Q: The target is a bacterial dehydrogenase: MMGSDKTVYVVLGGTSGIGAELAKQLESEHTIVHVASRQTGLDISDEKSVYHYFETIGAFDHLIVTAGSYAPAGKVVDVEVTQAKYAFDTKFWGAVLAAKHGARYLKQGGSITLTSGMLSRKVVANTYVKAAINAAIEATTKVLAKELAPIRVNAISPGLTKTEAYKGMNADDRDAMYQRTQSHLPVGKVGEASDIAMAYLFAIQNSYMTGTVIDVDGGALLG

The starting minibinder is: SFSMLAVIEERGLPPDAADEVFFTVFEEFFADDFDYDPDDDEDRRRFQENLRRLLEANLRRLRR

The two are predicted to dock like this:
Amino acid sequence: MMGSDKTVYVVLGGTSGIGAELAKQLESEHTIVHVASRQTGLDISDEKSVYHYFETIGAFDHLIVTAGSYAPAGKVVDVEVTQAKYAFDTKFWGAVLAAKHGARYLKQGGSITLTSGMLSRKVVANTYVKAAINAAIEATTKVLAKELAPIRVNAISPGLTKTEAYKGMNADDRDAMYQRTQSHLPVGKVGEASDIAMAYLFAIQNSYMTGTVIDVDGGALLG
Amino acid sequence: SFSMLAVIEERGLPPDAADEVFFTVFEEFFADDFDYDPDDDEDRRRFQENLRRLLEANLRRLRR
Repeated sequence: MMGSDKTVYVVLGGTSGIGAELAKQLESEHTIVHVASRQTGLDISDEKSVYHYFETIGAFDHLIVTAGSYAPAGKVVDVEVTQAKYAFDTKFWGAVLAAKHGARYLKQGGSITLTSGMLSRKVVANTYVKAAINAAIEATTKVLAKELAPIRVNAISPGLTKTEAYKGMNADDRDAMYQRTQSHLPVGKVGEASDIAMAYLFAIQNSYMTGTVIDVDGGALLG
Repeated sequence: SFSMLAVIEERGLPPDAADEVFFTVFEEFFADDFDYDPDDDEDRRRFQENLRRLLEANLRRLRR
């Protein structure tokens, strides 16, 4: 009886970065953690791929979506709209498809936690695509929380986080970026994947939280 | 490999202008955590392309 009562998590984007750290923190003798990404064959932007994934998984307790792709940088007059649409297809529409096809498999007391980012509110030139995607996720989170109740739906808005996403940067550039950021953030440090993962855990575990966006950015929005 | 600091140094900018360019590009490049695979050619290409475009755009702004 007790062995059949495990809590089941699905982490879309769980093979890298914040998602991988969260998946690691969720693992215990009392849990089952399913991770998926492009590396495991899930195309979150393809509705058929998402539909079949959840059909294979079946019933579960908590859905977490950290998946996305790099959005094109640039001014509105310069950005290739096709590339901007592609970024929307993966991060925004991917989150919507995950909620659409995952919701019917969620057990009573279940939850969905989405991922936005501080650029939804911090105004920076050349970032309108990221800003739009993140703002759309935050607005959609609130609508889904009301629509899917009593399933709880929240979003985490991370700031700069040390992940393998920056592996492609020159090491000296990356270190300088981290050093500058920690000297300017109110908390005096750059976030770790574990710092962000704790916010996901809080949103998952707190049965009174729904329809909210949790900022985990070291105070970046205050400047 | 590509280095923003090396490119900025080659331009001979005053220290304040160099800092502004570097950290502006950083803020503009600031990525949410993604399902990113550095071994995936498309992800790697987009990462490098975005970084170069932002750096060049900010360097042009200072030139007037």

A: All structures and outcomes here are computed predictions, untested by experiment.

Q: Binder Ser3, Met4 and Leu5 hydrogen-bond to target Asp173, and binder Arg53 to target Ala73. Any binding penalty from S3D/M4P/L5E/R53A?

A: Yes, a predicted penalty, so the starting design remains the incumbent. No reliable pose emerges, though the new acids might repel target Asp172 and Asp173.

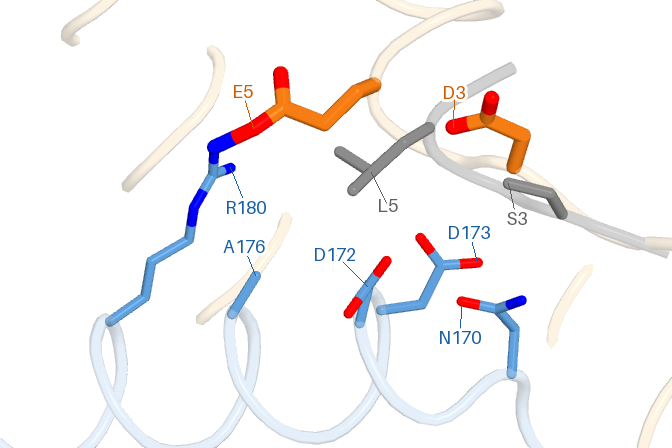
L5E and S3D near target Asn170, Asp172 and Asp173, with old side chains gray, new ones orange and target residues blue. Here and below, any dashes link polar atoms that lie close in one sampled model; the text goes by what most predictions agree on, which may be fewer bonds.

Q: Suppose S3N/E28Q/A31V/R46E were present, replacing residues that touch target Asp173, Asn126, Tyr166 and Tyr86, respectively. Would this be a poorer binder?

A: No, it is predicted to be about as good, and the incumbent stays. Binder Gln28 adds a hydrogen bond to target Ala125 and Val31 meets target Tyr70, perhaps offsetting contacts lost at binder positions 3 and 46.

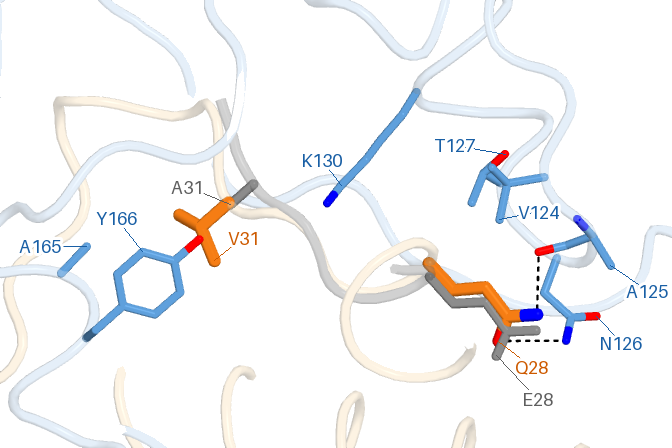
E28Q and A31V with target Ala125, Asn126 and Tyr166.

Q: Binder Leu5, Phe26 and Arg46 rest on target Asp172, Met177 and Tyr86, while Leu51 grazes target Met169. With L5Q/F26K/R46N/L51E, is binding tightened or loosened?

A: Loosened, by the look of the prediction, with no dependable pose. Putting charges beside the target's methionines may be costly.

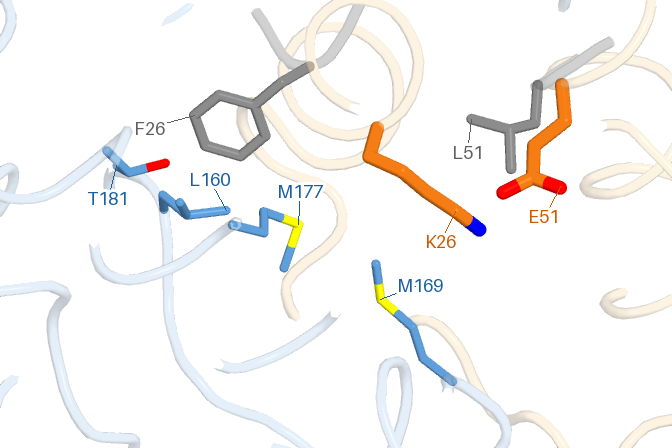
F26K and L51E with target Leu160, Met169 and Met177.

Q: Binder Leu5 contacts target Asp172 and Asp173, Glu28 bonds to target Asn126, and Asp40 skims target Arg38. Any penalty from L5K/E28Q/D40I?

A: None; it's a predicted bonus, and this mutant becomes the incumbent. Binder Gln28 keeps the hydrogen bond, while Lys5 and Ile40 make only glancing contact. Less negative charge may suit the target's aspartates, but the contacts offer no clear explanation.

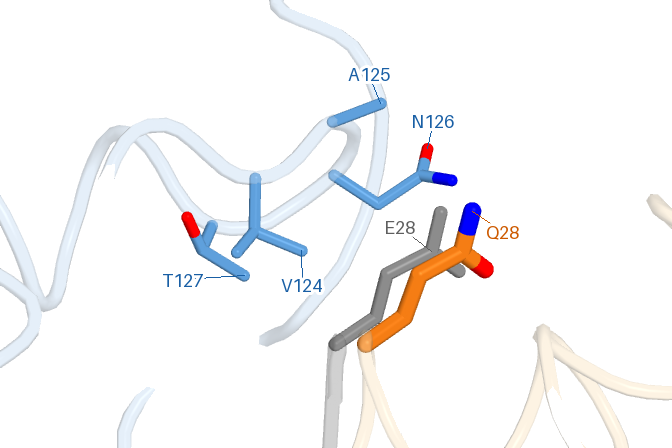
E28Q with target Val124, Ala125 and Asn126.

Q: In the binder's second helix, Glu27 and Gln28 touch target Val124, Phe30 touches target Leu160, and Ala31 brushes target Tyr166. Would E27Y/Q28F/F30T/A31T make a poorer binder?

A: Yes, a poorer one, as modelled. Binder Tyr27 reaches target Met118, Phe28 moves to target Pro72, and both threonines meet target Gly159. Losing the hydrogen bond to target Asn126 may outweigh this packing.

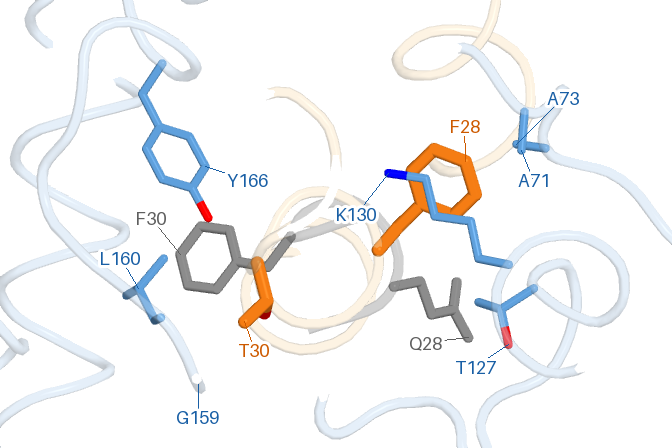
Q28F and F30T near target Lys130 and Leu160, with the old binder laid onto the new pose.

Q: Binder Asp33 and Tyr36 lie by target Ala165, Asp43 forms a salt bridge with target Arg38, and Leu51 grazes target Met169. Does D33S/Y36L/D43A/L51E tighten or loosen binding?

A: It greatly loosens predicted binding, leaving no trustworthy pose. Removing the salt bridge is one plausible cause.

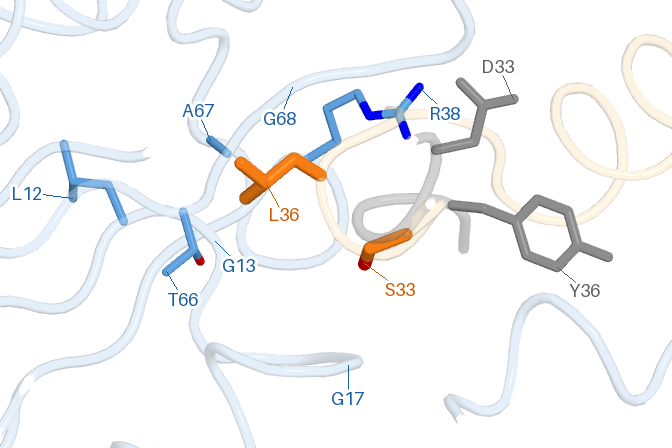
D33S and Y36L near target Gly17 and Arg38, with the mutant laid onto the earlier pose.

Q: Binder Phe22, Phe23 and Phe30 lie against target Asp173, Arg180 and Leu160, and Asp33 skims target Ala165. Any penalty from F22Y/F23Y/F30A/D33P?

A: None; it's a large predicted bonus, giving a new incumbent. The pose shifts: binder Tyr22 hydrogen-bonds to target Asp173, Pro33 settles on target Gly159 and Leu160, and binder Asp32 pairs with target Lys130. A small alanine and a stiffer loop may improve the seating, though no single change can be credited.

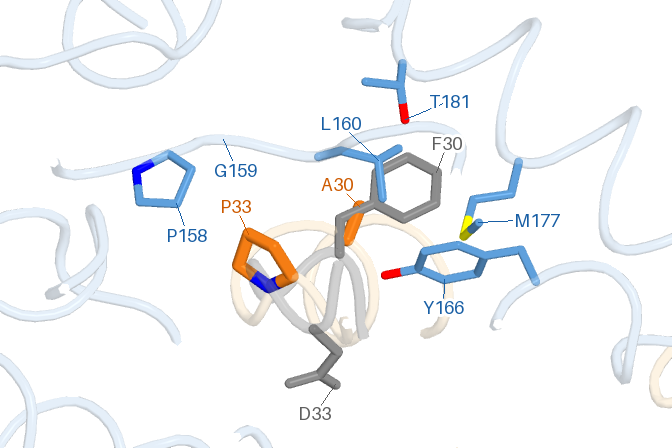
D33P and F30A near target Gly159, Leu160 and Met177, with the old binder laid onto the new pose.

Q: Binder Tyr23 and Ala30 touch target Arg180 and Leu160, while binder Phe2 and Asp39 hardly reach the target. Suppose F2R/Y23V/A30F/D39Y were present. Would binding suffer?

A: Yes, it is predicted to. Binder Phe30 and Tyr39 gain contacts, but Tyr22, Phe26 and Phe29 lose some, suggesting that the restored ring displaces its neighbours.

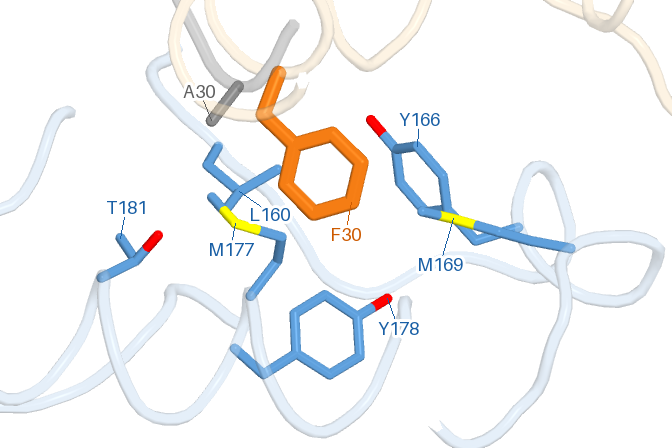
A30F among target Leu160, Tyr166, Met169 and Met177.

Q: Binder Ser1 and Asn50 bond to the target backbone, Arg46 leans on target Tyr70 and Tyr86, and binder Phe47 on target Tyr166 and Met169. With S1G/R46Y/F47A/N50Q, is binding tightened or loosened?

A: Much loosened, the prediction suggests. Binder Gly1 and Ala47 disengage, and Gln50 bonds to target Ala73 but no longer Ala71. Binder Tyr46 bonds to target Tyr70, probably too little to replace the lost aromatic packing.

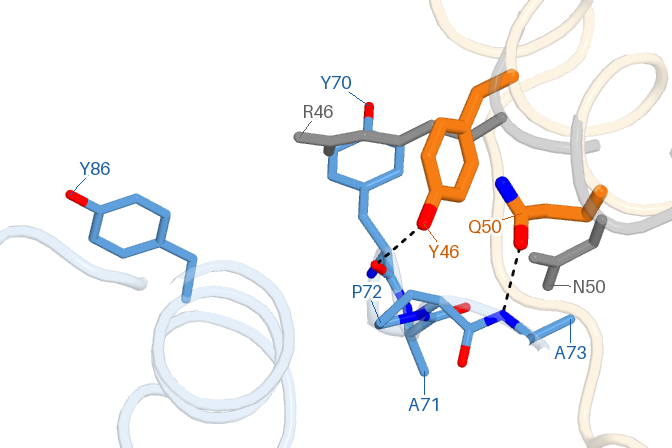
N50Q and R46Y with target Tyr70, Ala71 and Ala73.

Q: Binder Phe26 and Leu51 touch target Met169, and the binder's loop residue Asp35 bonds to the backbone of target Ile18. Any penalty from F26A/D35R/L51F?

A: Yes, a large predicted one. Binder Arg35 and Phe51 lose steady contact, and Ala26 retains only target Met177. Arginine presumably cannot replace aspartate as an acceptor for a backbone amide.

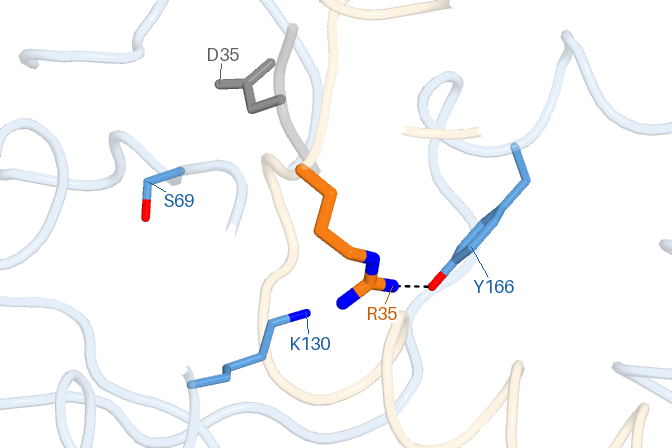
D35R with target Ser69, Lys130 and Tyr166, the old binder laid onto the new pose.

Q: Binder Gln28, Asp32 and Tyr36 bond to target Asn126, Lys130 and Ala165, and binder Asn58 brushes target Asn126. Would Q28Y/D32N/Y36D/N58D make a poorer binder?

A: Yes, a far poorer one, by prediction. Binder Tyr28 bonds to target Ala71 instead, and Asp36 pairs with target Arg38. The neutral Asn32 forfeits the salt bridge to target Lys130, a likely cost.

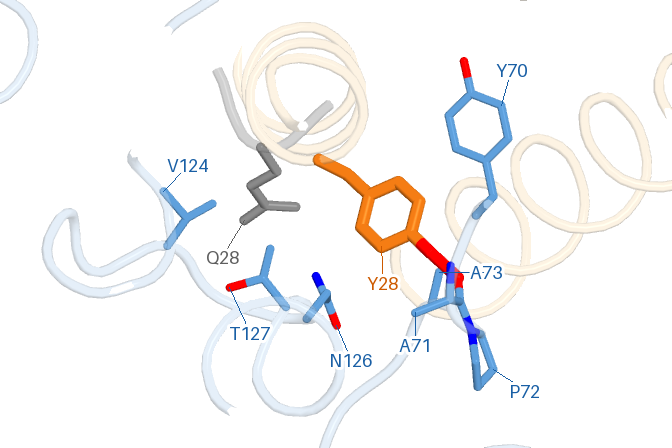
Q28Y with target Ala71, Ala73 and Asn126.

Q: Binder Tyr22, Ala30, Arg46 and Phe47 contact target Asp173, Leu160, Tyr86 and Tyr166, respectively. Does Y22F/A30F/R46A/F47Y tighten or loosen binding?

A: It sharply loosens modelled binding. The pose shifts, binder Phe22 lacks the hydrogen bond to target Asp173, and Phe30 meets target Tyr166 as Tyr47 leaves it. Those two binder rings may compete for space.

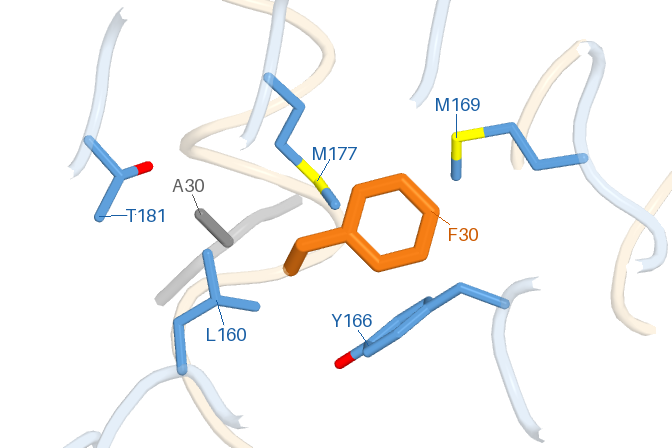
A30F with target Tyr166, Met169 and Met177.

Q: Binder Tyr23, Asp35 and Asp43 engage target Arg180, Ile18 and Arg38, while binder Asn58 is peripheral. Any penalty from Y23I/D35N/D43S/N58V?

A: Yes, a heavy predicted penalty. In a different pose, binder Ile23 meets target Val124, while Asn35 and Ser43 make little contact. The two aspartates may have held the binder's orientation.

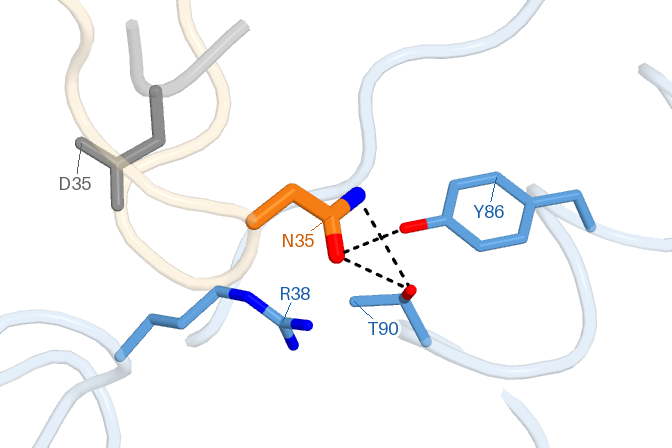
D35N near target Arg38 and Thr90, with the old binder laid onto the new pose.

Q: Suppose S1T/A31V/I40V/R46I were present, replacing residues that touch target Asn170, Val124, Arg38 and Tyr86, respectively. Would this be a poorer binder?

A: Yes, that is the prediction. The pose shifts, binder Val31 moves to target Tyr70 and Tyr166, and binder Thr1 lacks serine's hydrogen bond. Lost packing against target Arg38 and Tyr86 may contribute.

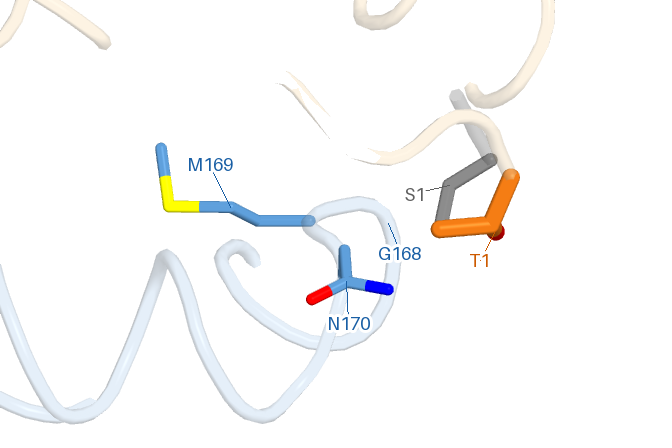
S1T with target Met169 and Asn170.

Q: Binder Phe26 and Phe29 cover target Met169, Ala30 meets target Leu160, and Phe34 rests on target Tyr70. With F26L/F29L/A30Y/F34M, is binding tightened or loosened?

A: Loosened considerably, as computed. Binder Tyr30 reaches target Met118 and Thr181, but binder Leu29 misses target Tyr166 and Pro33 loses its packing. Bulk at position 30 may dislodge the binder's loop.

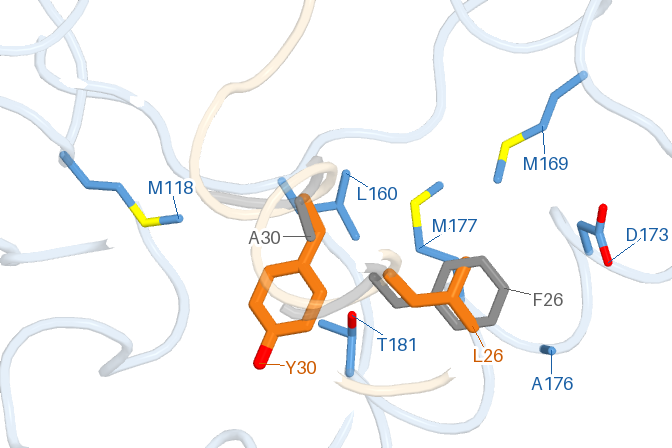
F26L and A30Y with target Met118, Leu160 and Met177.

Q: Binder Phe26 and Phe34 keep those contacts, Asp39 skims target Gln39, and Arg53 bonds to target Ala73 and Gln83. Any penalty from F26L/F34M/D39E/R53W?

A: None; it's a predicted bonus, and this mutant takes over as incumbent. Binder Glu39 reaches target Gln39, and Trp53 spreads over target Ala73, Gly74, Asp78 and Asn126, a surface that may suit a broad ring. The previous mutant shares F26L/F34M, which points to F29L or A30Y as its problem.

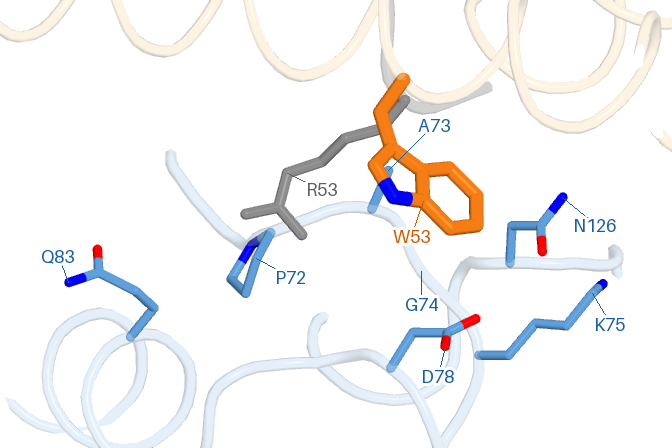
R53W with target Ala73, Gly74, Asp78 and Asn126.

Q: Binder Ala31 touches target Val124, Asp43 pairs with target Arg38, and Arg46 bonds to target Tyr70 and Gln83. Would A31Y/D43S/R46H make a poorer binder?

A: Yes, a far poorer one is predicted. Binder Tyr31 adds packing against target Met118 and Leu119, which apparently cannot repay the lost salt bridge and hydrogen bonds.

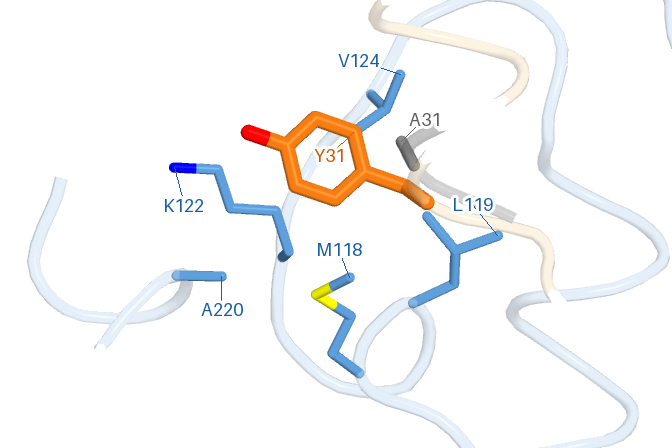
A31Y with target Met118, Leu119, Lys122 and Val124.

Q: Which design is best overall?

A: The one carrying L5K/E28Q/D40I, F22Y/F23Y/F30A/D33P and F26L/F34M/D39E/R53W, predicted to bind far better than the start: SFSMKAVIEERGLPPDAADEVYYTVLEQFAADPMDYDPEIDEDRRRFQENLRWLLEANLRRLRR

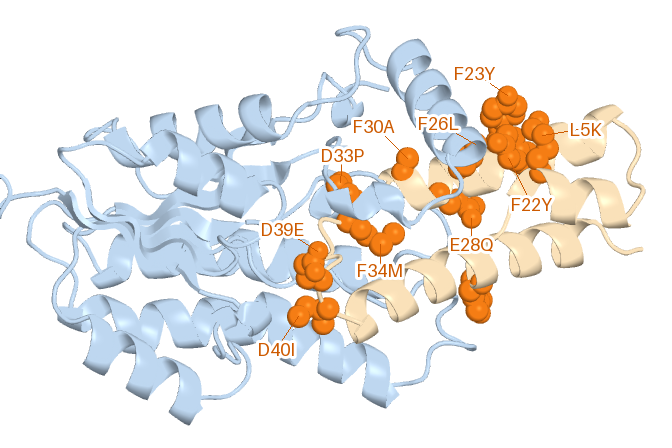
The final complex, with the target pale blue, the binder pale orange and changed side chains as orange spheres.

Q: What does this target want from a binder?

A: Because the changes come in groups, each preference is an inference. In the binder's second helix, the predictions favor Tyr22 and Gln28 as hydrogen-bond partners for target Asp173 and Asn126, an aromatic Phe29 against target Tyr166 and Met169, and a small alanine at position 30. In the loop, they favor Pro33 on target Leu160, with aspartates at 32 and 35 for target Lys130 and the Ile18 backbone.

In the third helix, they favor Asp43 opposite target Arg38, hydrophobic Phe47 and Leu51 on target Met169, and Asn50 and a broad Trp53 by target Ala73. They disfavor rings at binder positions 28 and 30, charge at 51, and removing the acids at 32, 35 or 43, even when new contacts appear elsewhere.